Nanobody substitutions at the surface of a Meloidogyne M16 peptidase protein

A phenylalanine on a helix, with an isoleucine and several basic side chains nearby, marks the site considered here on the peptidase M16 C-terminal domain-containing protein from Meloidogyne. The binder is a nanobody of 125 residues. All structures and binding changes below are computed rather than measured.

Target sequence: MYTGGEVRVEKDLSQVALGPTPFPNLAHLVVGFQGVGMLHEDFVPFCVLQTLMGGGGSFSAGGPGKGMFSQLYMDVLNKHYWIYNATAQYHSYTDCGLFCIKGSASPEYATKLTSILVNQMRFLSKGIIRKEDLARAKVQLKSQLLMHLEMKPVQFEDISKQMLVYGQRRTPEEHAEQIDRVEIDDIARIADTMLINRPSLVCYGDLRWMPTLDQVREMCDNDRK

Starting nanobody: QVQLVESGGGSVQAGGSLRLSCAASGNTDSIDLMGWFRQGPGKEREGVASIFTVNGKTYYTDSVKGRFTISQDNAKNTIYLQMNSLKPEDTAMYFCAGRNGFTEFPDLLDLADYWGRGTQVTVSS

Co-folded model of the target and the binder:
Amino acid sequence: MYTGGEVRVEKDLSQVALGPTPFPNLAHLVVGFQGVGMLHEDFVPFCVLQTLMGGGGSFSAGGPGKGMFSQLYMDVLNKHYWIYNATAQYHSYTDCGLFCIKGSASPEYATKLTSILVNQMRFLSKGIIRKEDLARAKVQLKSQLLMHLEMKPVQFEDISKQMLVYGQRRTPEEHAEQIDRVEIDDIARIADTMLINRPSLVCYGDLRWMPTLDQVREMCDNDRK
Amino acid sequence: QVQLVESGGGSVQAGGSLRLSCAASGNTDSIDLMGWFRQGPGKEREGVASIFTVNGKTYYTDSVKGRFTISQDNAKNTIYLQMNSLKPEDTAMYFCAGRNGFTEFPDLLDLADYWGRGTQVTVSS
């Protein structure tokens, strides 16, 4: 059961000589939200949401269509030069899931970084979503599925285990149709649910300017700000 | 590139109404948030109302709620401020602002990408 919580790990990385250049002294944080499991009717909406938020700072071709046009890239990384990364990740299992927004910045901006990341979820919860961005996320997610299917022909013979992990056996066409059915209202609804639930906070690195969990909960309060 | 031009200002007696317009020209497809700000004599510029172009969601400062209405006409790339039940304290230069990207209403003053020249509204007692 997801209950939220807080983990803090202080580490002065500036004093660690791991190579020819000192490692920058950064604040790293993760805001975690309750997600759903793979069998839940909202599993596909959460996958679309993760793709829509995207992020990185990633030049990487980790997947086609990632990066420059995602919400975290366009509205966070491009707008704030002091943010080193901002990324959405979705971790889902059979009966539970965790949606994370991760970020790193100069330590003095840690609370401001947290506020900016949470505000992205708040905009989503209000349906403030560009239709083009949702459409692009759907195309990107479908493309990622096709790449996975091409890489997994070798594992096709173990369909029973795959069905246990994913709950149901689905064709690529069925997955694409589920993705196409996701609407702005679906994204807004799941974002709103995440903000109402208790967030988790993980802080790593220089913690001097990190928000408290209570401050993060206040940031999530969509009616106060 | 993007230019914002306000119109519809003028003088009116207390209790009257005015409708301000702000026409956007240039690369307007990138404008995600627009708003109205005002600056009275000897006062700091303050937010009045904002609207998200993608879904029309609006926000208002407390002093104008119920009296002012912000709206948009996407076909004309124009937003409006309908000002009803005007009071002498509404006297100000009214500015249109726009932004690429989303932000909360209180932060738009500092984060706006585009500003108009303003239009004067004067409310006489």

Numbering runs sequentially along each chain, without an antibody scheme. At the start, binder Phe52 in CDR2 and Phe102 in CDR3 rest against target Phe123 and Ile128, while binder Asp32 in CDR1 forms a salt bridge with target Arg130. Each mutant is made from and compared with the working design, the best one so far.

Is the Y59R, G101D, F102P mutant predicted to bind the target more strongly? No, it appears to bind far more weakly and is set aside. Binder Tyr59 in CDR2 had hydrogen-bonded to target Lys126, Gly101 made little contact, and Phe102 lay against target Phe123, Ile128 and Arg130. The mutant cannot be placed reliably, so blaming the lost ring is only an inference.

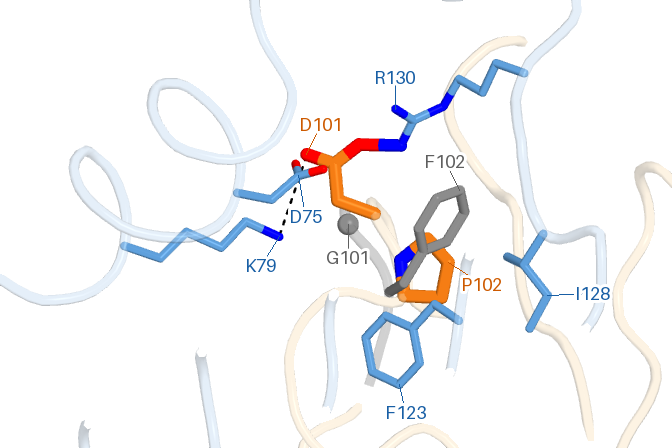
F102P and G101D near target Asp75, Lys79, Phe123, Ile128 and Arg130, with old side chains gray, new ones orange and target residues blue. Only one of the repeated predictions is pictured each time, with dashes for its possible hydrogen bonds; the text follows the consensus of the predictions, so the two can differ.

How do P106E and D107E affect recognition of the target? Predicted recognition improves, and both substitutions enter the working design. Neither CDR3 position touches the target consistently, before or after, so the contacts do not explain the gain. Extra negative charge may suit this basic site.

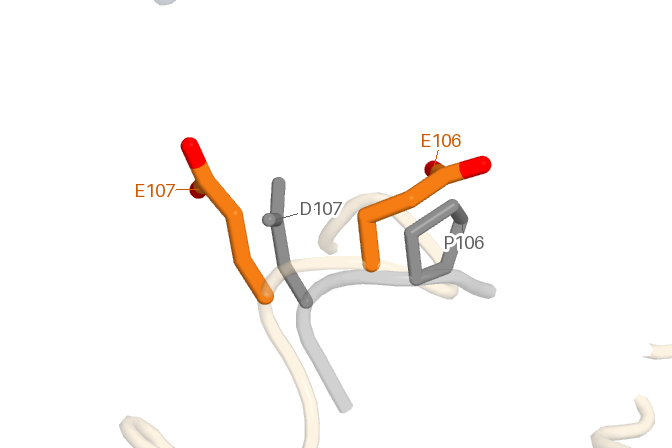
P106E and D107E, with no target residue close enough to draw.

Is complex formation favoured or disfavoured by V54L, Y59W and F102L? It is strongly disfavoured in the prediction. Binder Val54 in CDR2 had shared target Ile128 and Arg130 with binder Phe102, while Tyr59 leaned on target Lys126. No dependable arrangement emerges, perhaps because enlarging two side chains and shrinking a third spoils the fit.

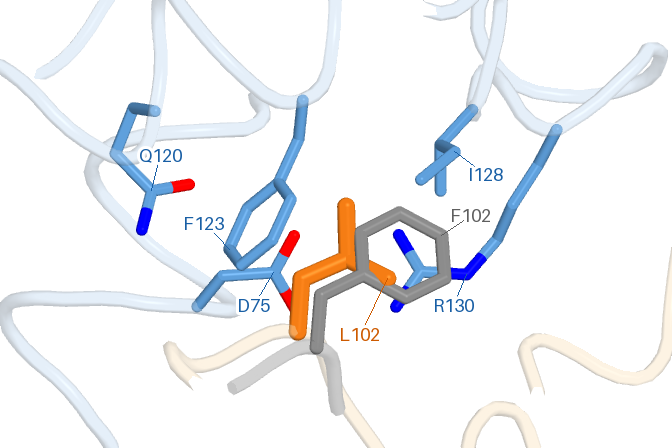
F102L beside target Asp75, Gln120, Phe123, Ile128 and Arg130.

Are K57R, R99Y and E104D likely to strengthen binding? Yes, stronger binding is predicted, and all three are kept. In CDR2, Lys57 had touched target Ile128; Arg57 lies along target Lys126 and hydrogen-bonds to its backbone despite their like charges. In CDR3, Tyr99 rests on target Lys79, plausibly relieving the repulsion from Arg99.

The shorter Asp104 keeps a hydrogen bond to target Asn119 but gives up packing on target Phe123 and a salt bridge to target Arg122. Binder Glu107 now reaches target His80 and Ile116, while binder Val54 leaves target Arg130. No single substitution can take the credit.

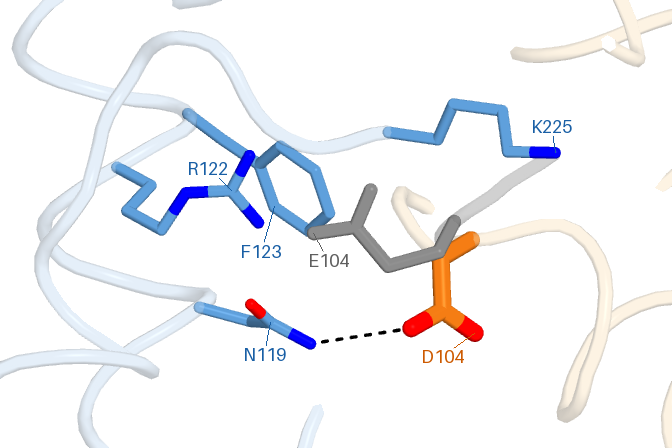
E104D beside target Asn119, Arg122, Phe123 and Lys225.

What happens to binding when the binder carries F52L and F102M? Predicted binding deteriorates sharply, so the working design stands. Both binder rings had covered target Phe123 and Ile128, and without them no convincing complex is found. Leucine and methionine are also hydrophobic, which suggests that shape matters here too.

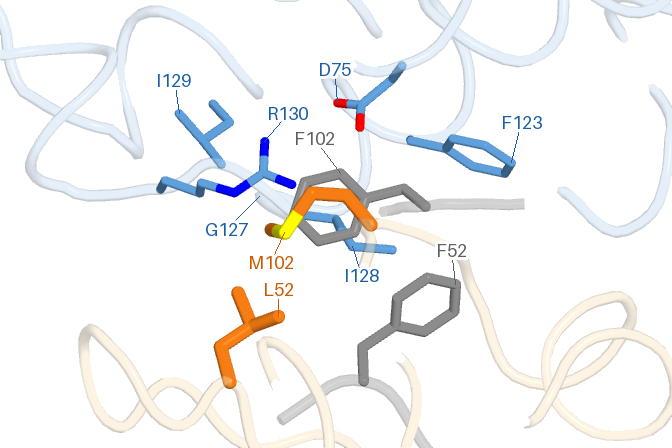
F102M and F52L around target Phe123, Ile128 and Arg130.

Say we put Y59D and F105Y into the binder: gain, loss or no real change? A large loss is predicted. Binder Tyr59 had only grazed target Lys126 and Ile128, and Phe105 in CDR3 had scarcely reached target Lys225. The mutant's placement is uncertain, and such light contacts do not explain the loss.

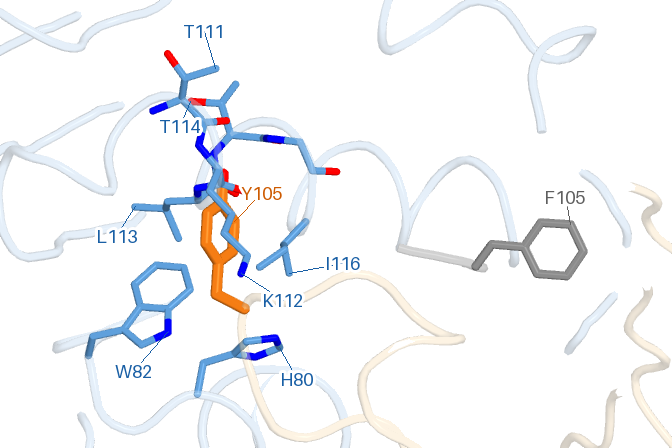
F105Y laid onto the earlier design's pose, near target His80, Trp82, Lys112 and Ile116.

Is the Y99E, D104H, E107H mutant predicted to bind more strongly? No, it appears much weaker. These CDR3 positions had engaged target Lys79, Asn119, His80 and Ile116, and their new contacts cannot be trusted. Removing two acids near a basic surface may cost more than adding one returns.

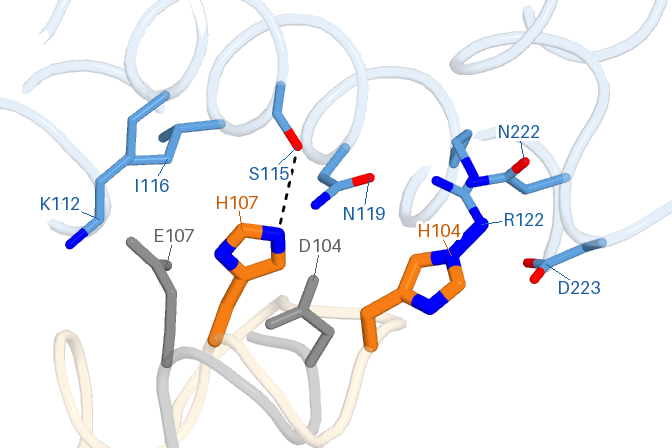
D104H and E107H near target Lys112, Ile116, Asn119 and Arg122.

What do N55D and D104E do to recognition of the target? Modelled recognition suffers badly. Binder Glu104 regains its contacts with target Arg122 and Phe123, and binder Tyr59 hydrogen-bonds to target Lys126, but binder Glu107 loses target His80 and Ile116. In CDR2, Asp55 drops the hydrogen bonds Asn55 made to the backbone of target Lys126 and Gly127. Aspartate lacks the amide's hydrogen-bond donor, which may contribute.

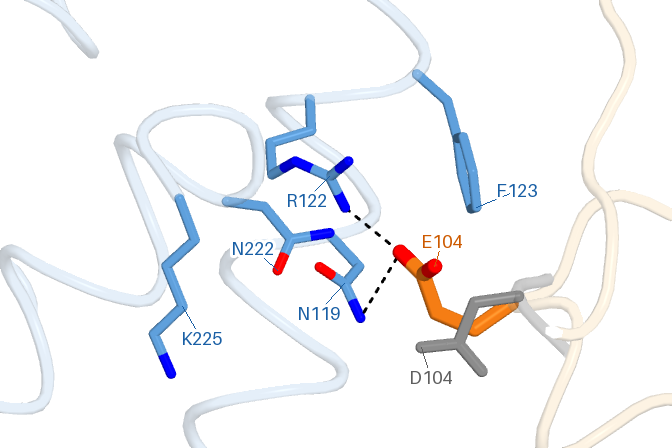
D104E beside target Asn119, Arg122 and Phe123.

Do Y59L, Y99F and T103V favour or disfavour the complex? They heavily disfavour it in the calculation, leaving no clear binding geometry. Binder Tyr99 had rested on target Lys79, while binder Tyr59 and Thr103 only brushed the target. Each substitution removes a hydroxyl, but the old contacts offer no clear explanation.

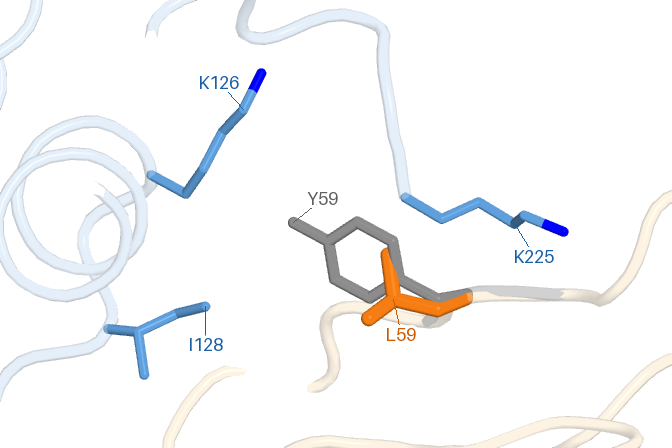
Y59L laid onto the earlier design's pose, near target Lys126, Ile128 and Lys225.

Are N55D and D113E likely to strengthen binding? No, they are predicted to weaken it greatly. In CDR3, Glu113 forms a salt bridge with target Lys79 that Asp113 lacked. However, Asp55 again loses the bonds to the target backbone, and the binder's hydrogen bonds to target Asn119 and His80 also go. Two losses sharing N55D cast suspicion on it, though neither isolates it.

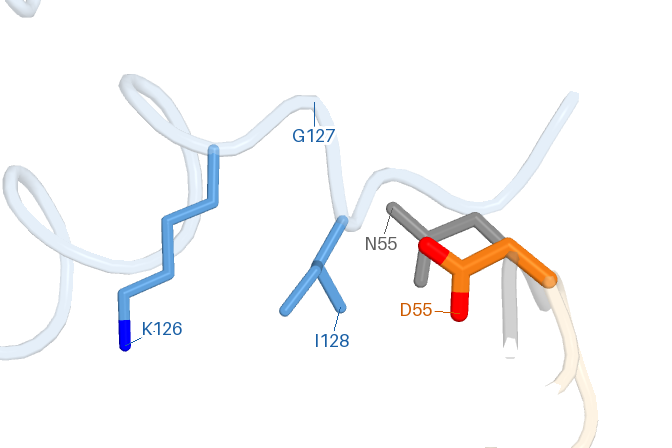
N55D beside target Lys126, Gly127 and Ile128.

What happens when the binder carries Y99W, F102Y and E107T? Computed binding falls steeply, with no reliable pose. The substitutions enlarge the rings facing target Lys79 and Phe123 and shorten the side chain that reached target His80. Even an added hydroxyl at binder position 102 may fit poorly, but its effect cannot be separated from the others.

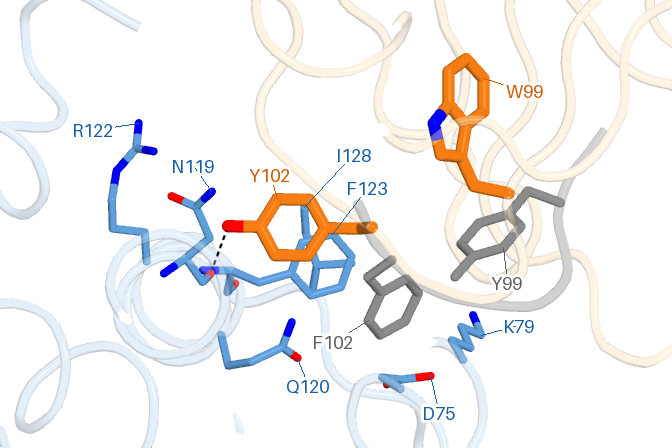
F102Y and Y99W near target Asp75, Lys79, Phe123 and Ile128.

Suppose we introduce R57Y, Y99N and E107D: gain, loss or no real change? A gain is predicted, and this becomes the working design. Tyr57 lies against target Lys126 and Ile128, giving up arginine's backbone bond but also its like charge. Asn99 hydrogen-bonds to target Lys79 where tyrosine had packed, and Asp107 trades target His80 and Ile116 for a salt bridge with target Lys112. The backbone of binder Phe102 also gains a bond to target Asp75. Better charge and polar pairing plausibly underlie the joint gain.

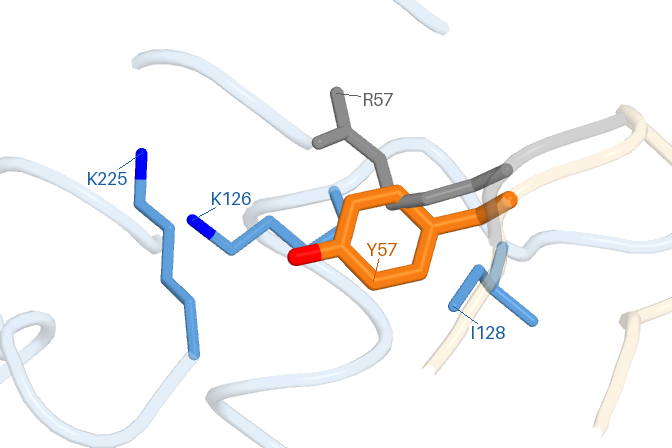
R57Y beside target Lys126, Ile128 and Lys225.

Is the V54T, N99L mutant predicted to bind more strongly? No, it appears weaker and is dropped. Thr54 only skims target Ile128, where valine had packed, and Leu99 cannot hydrogen-bond to target Lys79. Binder Asp113 also loses the salt bridge it makes to that lysine in the working design. Each new side chain seems to have the less suitable polarity for its partner.

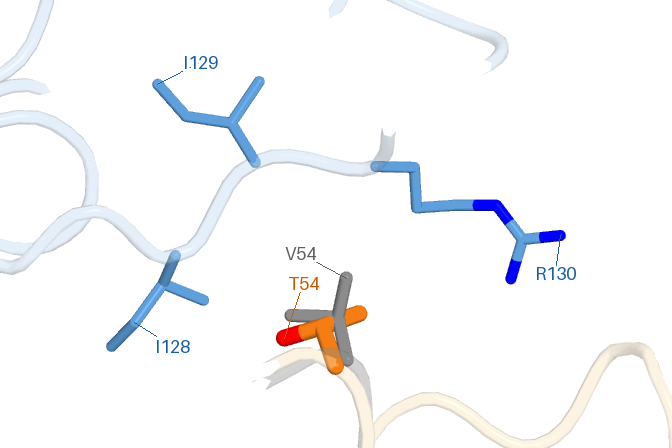
V54T beside target Ile128, Ile129 and Arg130.

How is recognition affected by V54W and T103F? It suffers severely in the prediction. Binder Val54 had fitted against target Ile128, and Thr103 in CDR3 had lightly touched target His80 and Phe123. Two bulky rings may crowd the interface, although no trustworthy structure is available to show it.

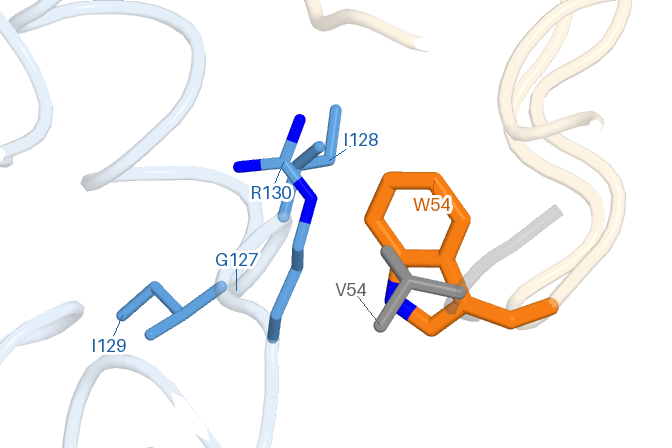
V54W beside target Gly127, Ile128, Ile129 and Arg130.

Is complex formation favoured or disfavoured by D104N, L111K and D113A? It is predicted to be strongly disfavoured, and the geometry is unresolved. Binder Asp104 had bonded to target Asn119, while Leu111 and Asp113 in CDR3 met target Lys79 through packing and a salt bridge. Removing two acids and placing a positive charge by that lysine probably worsens the electrostatics.

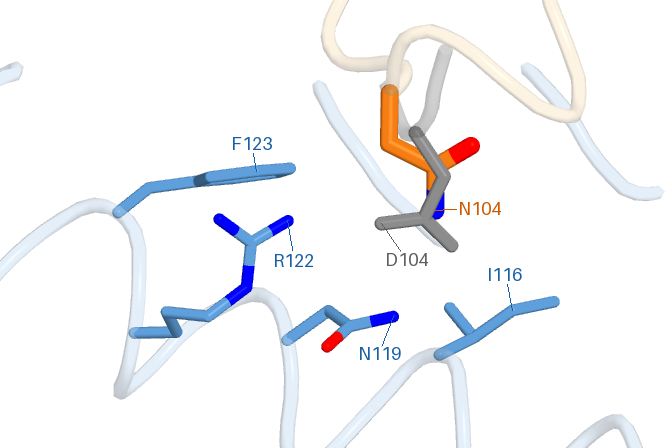
D104N laid onto the earlier design's pose, near target Ile116, Asn119, Arg122 and Phe123.

Are N55Q, Y59D and L111I likely to strengthen binding? No, weaker binding is expected. Gln55 still touches target Ile128 but loses the backbone hydrogen bonds, perhaps because its amide sits too far out. Binder Tyr57 picks up a bond to the backbone of target Lys126, while binder Val54 slips off target Ile128. Ile111 keeps leucine's contact with target Lys79, and binder position 59 has no lasting contact either way.

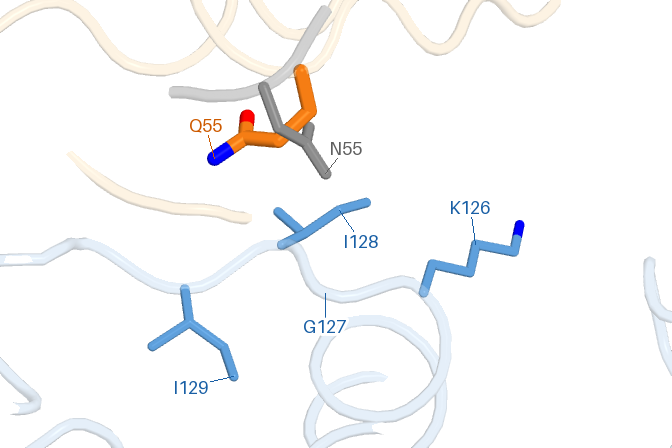
N55Q beside target Lys126, Gly127, Ile128 and Ile129.

What becomes of binding with F52I, F102W and D104I? It deteriorates greatly in the model, and no credible complex remains. Both binder rings over target Phe123 and Ile128 are replaced, and isoleucine cannot supply the side-chain hydrogen bond that Asp104 made to target Asn119. Any of these could contribute.

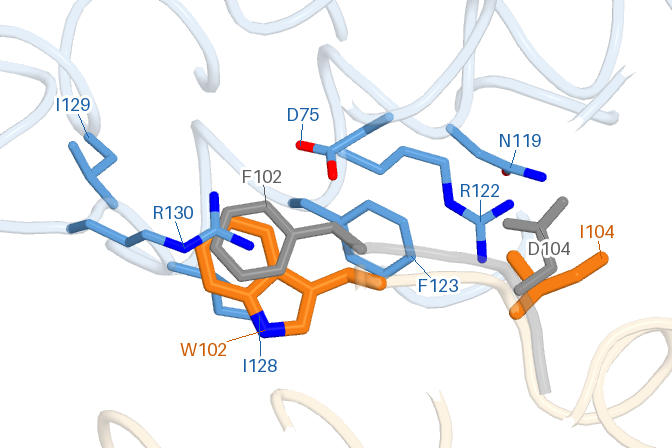
F102W and D104I near target Asn119, Arg122, Phe123, Ile128 and Arg130.

The best design overall carries K57Y, R99N, E104D and P106E, with binder position 107 back at its original aspartate. It is predicted to bind far better than the start, and its interface is modelled with confidence.

Final nanobody: QVQLVESGGGSVQAGGSLRLSCAASGNTDSIDLMGWFRQGPGKEREGVASIFTVNGYTYYTDSVKGRFTISQDNAKNTIYLQMNSLKPEDTAMYFCAGNNGFTDFEDLLDLADYWGRGTQVTVSS

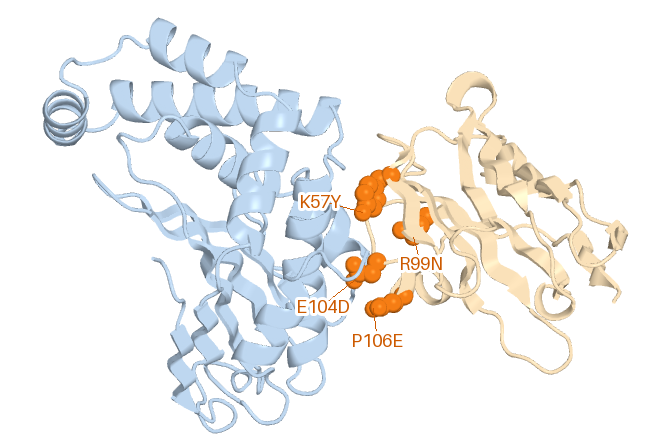
The final complex, with the target pale blue, the binder pale orange and side chains that differ from the start as orange spheres.

For this target, the predictions favour a hydrophobic centre of binder Phe52 and Phe102 over target Phe123 and Ile128, flanked by a small, nonpolar Val54 and an uncharged, aromatic Tyr57. They favour asparagine at binder position 55, where it bonds to the backbone of target Lys126 and Gly127 as neither aspartate nor glutamine does.

Around that centre, they favour mostly polar and acidic partners. Binder Asn99 and Asp113 meet target Lys79, with binder Leu111 packed alongside, and binder Asp104, Asp107 and Asp32 meet target Asn119, Lys112 and Arg130 respectively. The predictions argue against replacing either central phenylalanine, enlarging binder position 54 or putting positive charge near target Lys79. Because every mutant combines substitutions, each preference for a single position remains an inference.